User: The target is an OmpH family outer membrane protein from Acidobacteriota.

Target sequence: MKEGILNVLRGALAAAAIWAVAAPAPAAAQGTGKMAVIDVRRLVTDSVAGKDALARLRKLQEDKIAEAKAKQEEIEQLRKRLNDGRLSLADDKIAELEKQLEERVTAFRRFQEDAEKDFNKTQEQTFADIERRMAPVIEKAGREGGYTLIFNKFQSGLVYADEAVDITNQIVERFNAAAAETAAAQPAAKPN

Starting minibinder: SDMNPEERERLAARLYIEAINAYFFTSNYIVNGGASSPEEYEAAEEALEELKELIDELFEMIEE

Reply: All structures and binding effects here are predictions, so experiments could show something different.

User: The binder's S27 hydrogen-bonds to target Q72 and Q112 and rests against F108. Would you expect S to W at position 27 to help engagement?

Reply: No, it should hinder engagement severely. No reliable binding pose emerges, probably because tryptophan is too bulky for the space serine occupies.

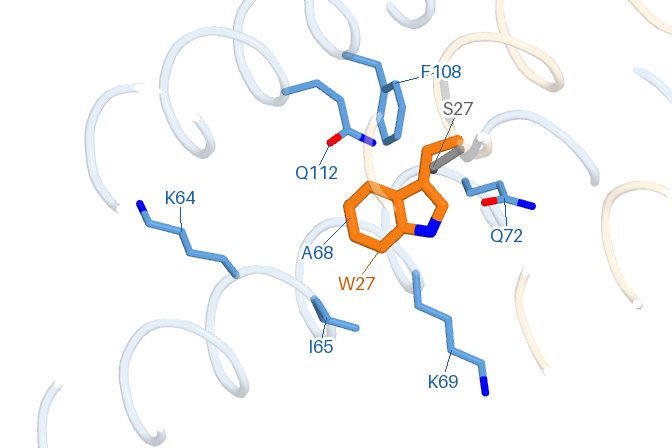
S to W at position 27, overlaid on the earlier pose, with the old side chain gray, the new one orange and target residues, including Q72, F108 and Q112, blue. Each close-up shows one of several predicted models, with close polar atoms joined by dashes; the discussion ignores those that don't recur across predictions.

User: The binder's Y41 lies against target E76 and hydrogen-bonds to it. Does Y to R at position 41 improve binding, or is it a liability?

Reply: It's a predicted liability. The pose shifts, and arginine sits near the target's positive R79 without pairing with E76. Repulsion and the lost hydrogen bond may both contribute.

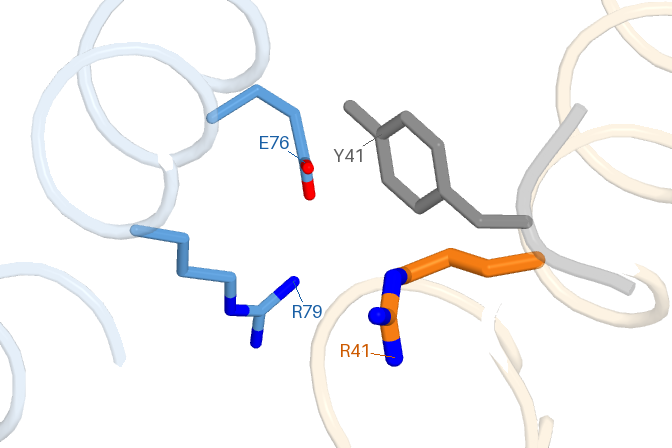
Y to R at position 41, with target E76 and R79.

User: The binder's N32 hydrogen-bonds to target R109. Is N to S at position 32 an upgrade?

Reply: Yes, it's a predicted upgrade, and this design becomes the current lead. Serine only grazes target R79 and R109, while binder F24 gains contact with target I65. These small changes don't clearly explain the gain.

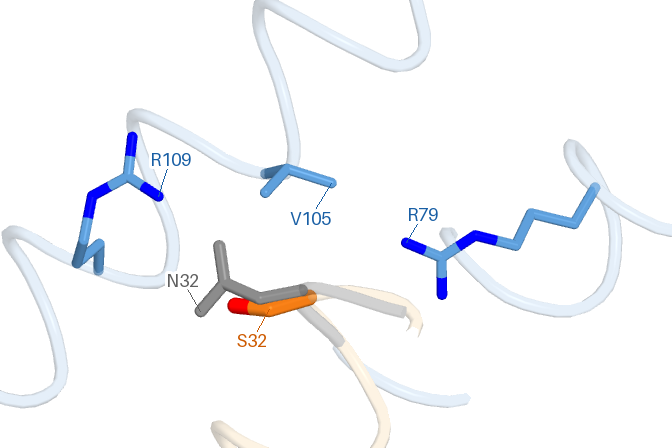
N to S at position 32, with target R79, V105 and R109.

User: The binder's F24 nestles among target K64, I65, A68, Q112 and A115. Should F to Q at position 24 help engagement?

Reply: No, it should hinder it greatly. The binder can't be placed with confidence, suggesting that a polar amide is a poor replacement for the ring on this helical surface.

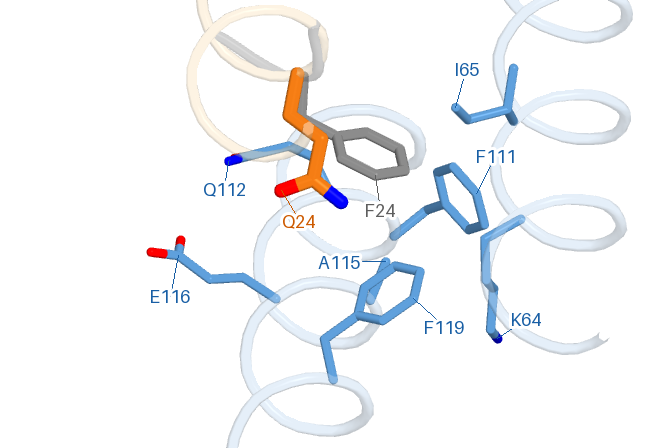
F to Q at position 24, overlaid on the earlier pose, with target K64, I65, Q112 and A115.

User: The binder's I55, on its second helix, touches target Q61. Does I to W at position 55 improve binding or hurt it?

Reply: It's predicted to hurt badly, leaving no dependable pose. The large indole may crowd the target helix around Q61.

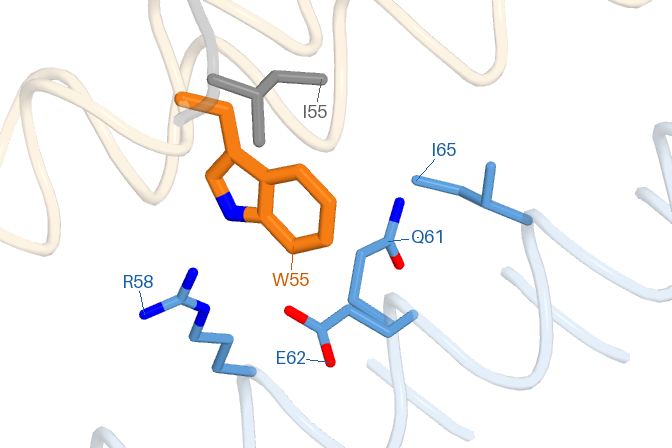
I to W at position 55, with target R58, Q61, E62 and I65.

User: In the current lead, S27 hydrogen-bonds to target Q72. Is S to Y at position 27 an upgrade?

Reply: No, it's modelled as a downgrade, though milder than tryptophan. Tyrosine keeps that bond and contacts target A68 and F108, but the pose shifts and binder F24 loses target Q112 and A115. Fitting the ring apparently costs packing nearby.

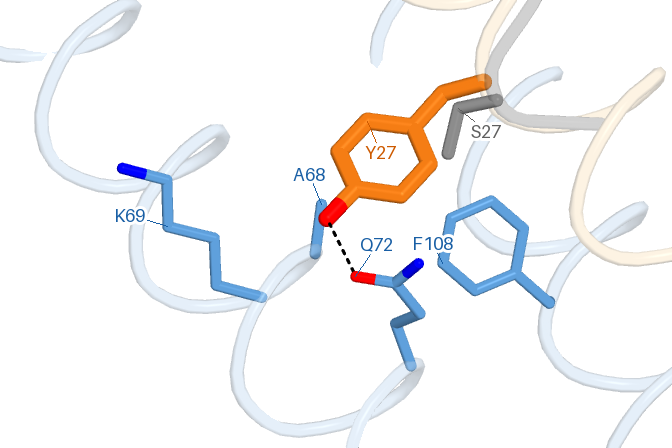
S to Y at position 27, with target A68, Q72 and F108.

User: Back to the binder's F24, which spans from target K64 and I65 to Q112 and A115. Would you expect F to I at position 24 to help?

Reply: No, it should weaken engagement sharply. In a shifted pose, isoleucine touches only target Q112 and E116. Hydrophobicity alone seems insufficient without the ring's reach and flat shape.

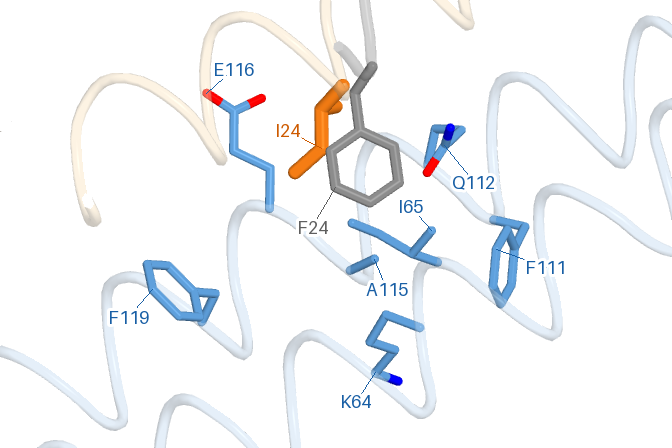
F to I at position 24, with target K64, I65, Q112 and E116.

User: The binder's I30 leans on target Q72, and its backbone hydrogen-bonds to R79. Is I to R at position 30 an improvement or a liability?

Reply: It's a large predicted liability. Arginine hydrogen-bonds to target Q72, but the backbone bond disappears and binder F24 loses some packing. The long, charged side chain may push the helix out of position.

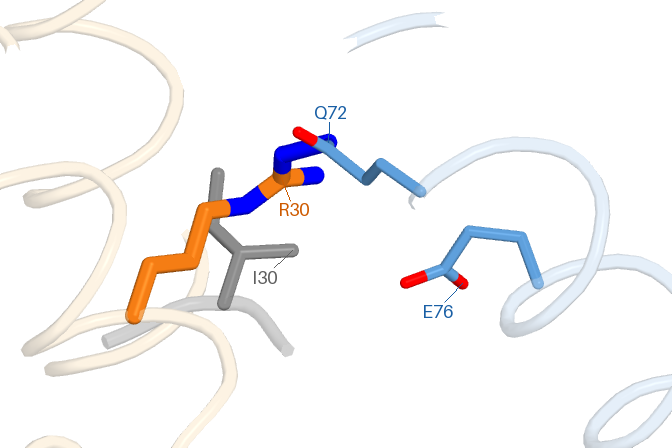
I to R at position 30, with target Q72 and E76.

User: The binder's loop residue S37 has no lasting target contact. Is S to D at position 37 an upgrade over the current lead?

Reply: No, it's computed to be a sideways move, so serine stays. Although the pose shifts, aspartate also finds no steady partner, which likely explains the indifference.

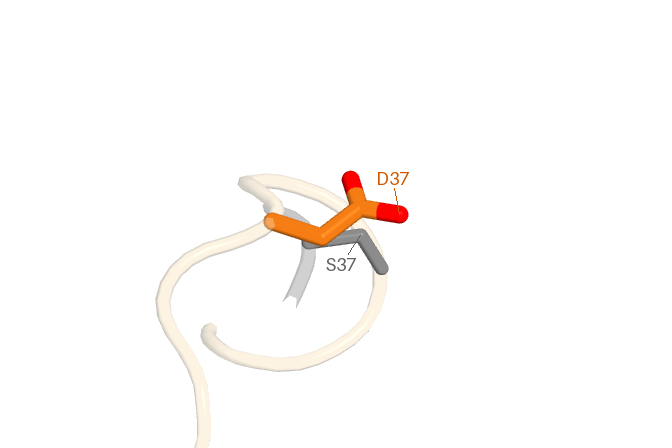
S to D at position 37, with no target residue near enough to draw.

User: The binder's F59 sits against target L54 and R58. Would F to Q at position 59 help engagement?

Reply: No, it should be much worse, with no convincing pose. Glutamine probably can't replace the ring's nonpolar packing against leucine and the arginine's hydrocarbon stem.

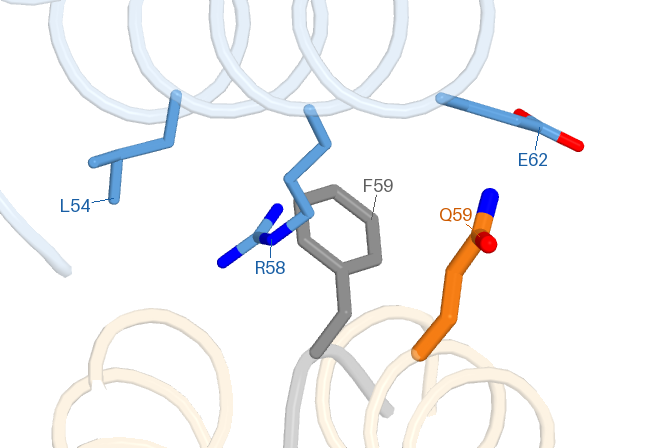
F to Q at position 59, with target L54, R58 and E62.

User: The binder's Y16 hydrogen-bonds to target Q61. Does Y to R at position 16 improve binding, or is it a liability?

Reply: It's a serious liability in the prediction, and the binder's placement becomes uncertain. Arginine can form hydrogen bonds too, so the lost ring or added charge is the likelier problem.

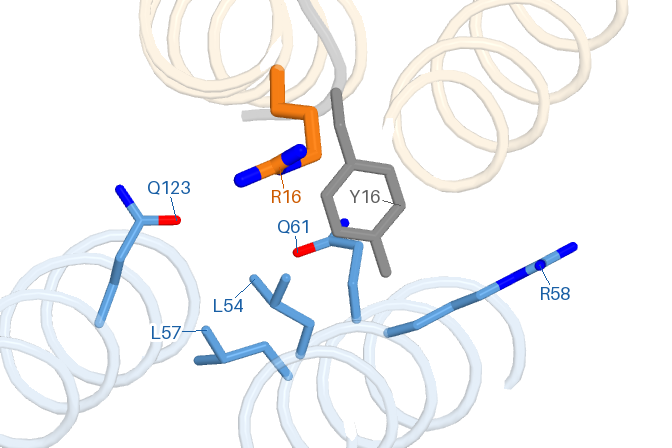
Y to R at position 16, with target L57, R58 and Q61.

User: The binder's S27 still hydrogen-bonds to target Q72. Is S to A at position 27 an upgrade?

Reply: Yes, predicted binding improves, and A27 joins S32 in the current lead. Alanine gives up the hydrogen bond and tucks against target F108, while binder I30 loses contact with target Q72. Alongside tryptophan and tyrosine, this suggests that a small, snug side chain matters more than the bond.

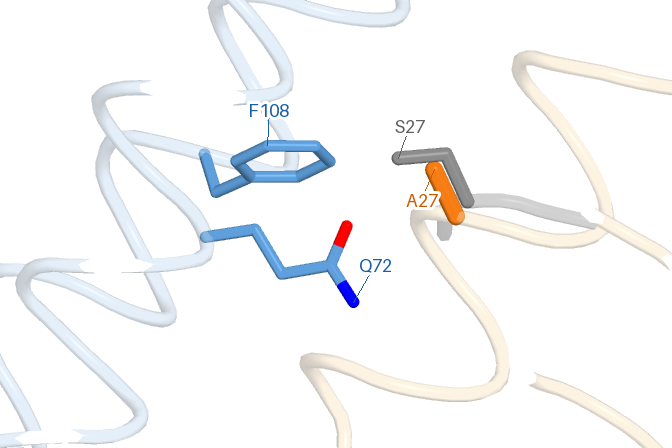
S to A at position 27, with target Q72 and F108.

User: The binder's Y16 now rests on target Q61 as well as hydrogen-bonding to it. Would you expect Y to K at position 16 to help?

Reply: No, it should hinder engagement strongly. Lysine reaches target F119 and hydrogen-bonds to Q123, but the pose moves and binder F59 loses target L54. As with arginine, a flexible cation seems a poor stand-in for the ring.

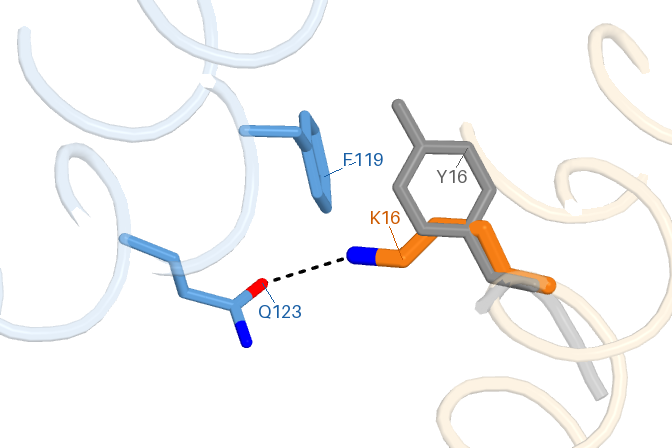
Y to K at position 16, with the old binder overlaid on the new pose near target F119 and Q123.

User: The binder's Y23 touches target I65. Its V31 contacts target Q72, I75 and F108, with a backbone hydrogen bond to R79. Do Y to M at position 23 and V to H at position 31 together improve binding or harm it?

Reply: They're predicted to harm it greatly, and no trustworthy pose results. Histidine may fit valine's largely nonpolar niche poorly, but neither substitution can be blamed individually.

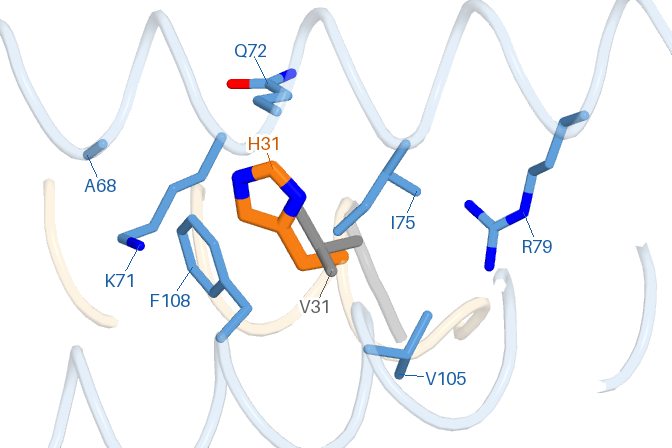
V to H at position 31, overlaid on the earlier pose, with target Q72, I75, R79 and F108.

User: The binder's E6 lies near the target's similarly negative D39, and its A13 has no stable contact. Are E to F at position 6 and A to L at position 13 an upgrade?

Reply: Yes, the pair is a predicted upgrade, and both carry forward. In a shifted pose, F6 meets target V40, L43, E131, M134 and I138, while L13 reaches target F127. Added nonpolar contact and relief of repulsion could both help, though each substitution's share is unknown.

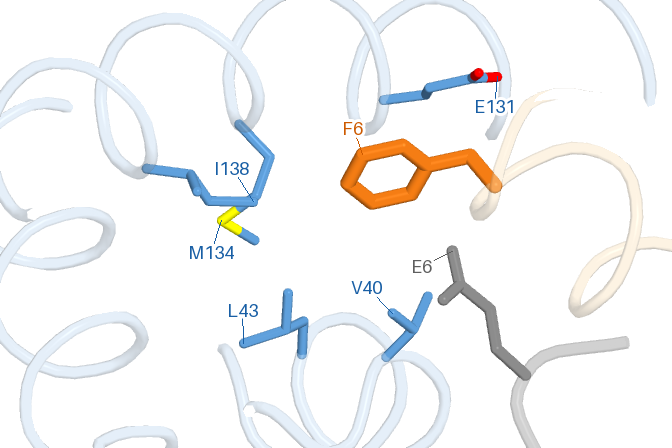
E to F at position 6, with the old binder overlaid on the new pose near target V40, L43, M134 and I138.

User: The binder's E9 now touches target V40 and R41 and hydrogen-bonds to N152. Should E to F at position 9 help engagement?

Reply: Yes, it should help, making this the current lead. The ring covers target R41, V44 and T45. Binder N4, P5 and F6 gain target F154, although F6 leaves target L43, E131 and M134. The new packing seems to outweigh those losses and the missing hydrogen bond.

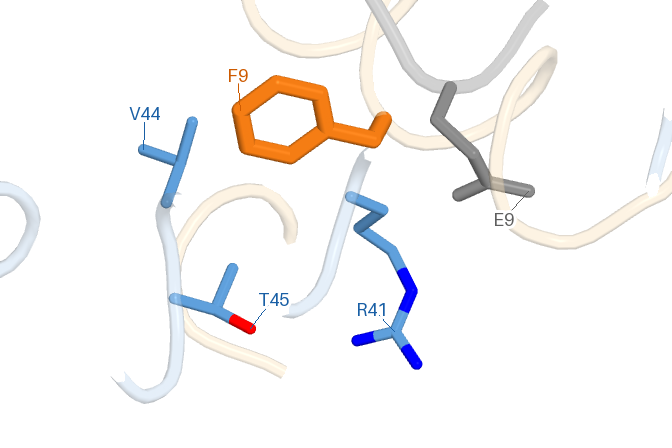
E to F at position 9, with the old binder overlaid on the new pose near target R41, V44 and T45.

User: The binder's loop residue N4 rests on target F154. Does N to D at position 4 improve binding, or is it a liability?

Reply: Neither; it's predicted to be neutral, so asparagine stays. Aspartate hydrogen-bonds to target N152, but binder positions 4 and 6 lose target F154, plausibly an even trade.

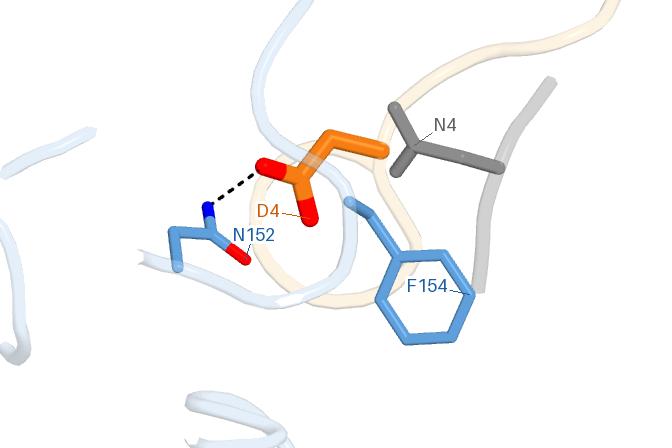
N to D at position 4, with target N152 and F154.

User: Which design is best overall, and what does this target want from a binder?

Reply: The best carries F6, F9, L13, A27 and S32, and its predicted binding is far better than the starting design's.

Its sequence: SDMNPFERFRLALRLYIEAINAYFFTANYIVSGGASSPEEYEAAEEALEELKELIDELFEMIEE

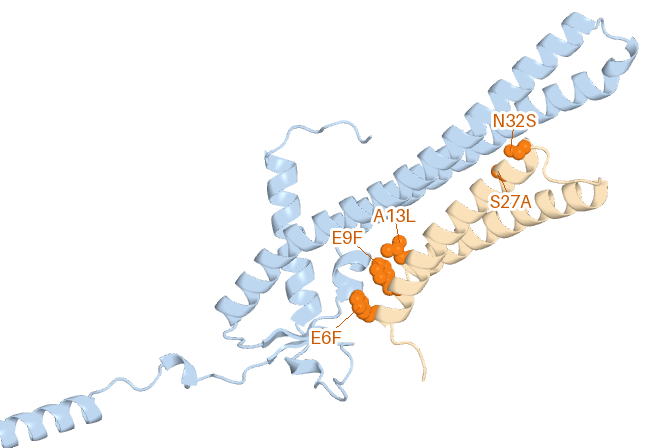
The whole complex, with the target pale blue, the binder pale orange and side chains that differ from the start as orange spheres.

The predictions favor aromatic anchors on both binder helices: Y16 against target L57 and Q61, F24 between the target's I65 and A115 surfaces, and F59 on target L54 and R58. They also favor nonpolar residues early in the first helix, with F9 on target R41, V44 and T45, and the F6 and L13 pair reaching target V40, F154 and F127.

Binder position 27 does best small, as alanine beside target F108, and serine is preferred to asparagine at 32. The predictions support keeping binder I30, Y41 and I55, along with the Y23 and V31 pair. They disfavor bulky rings at 27 or 55, arginine at 30 or 41, and swapping the aromatic anchors for polar, charged or, at 24, branched side chains. Binder loop positions 4 and 37 tolerate aspartate without apparent benefit.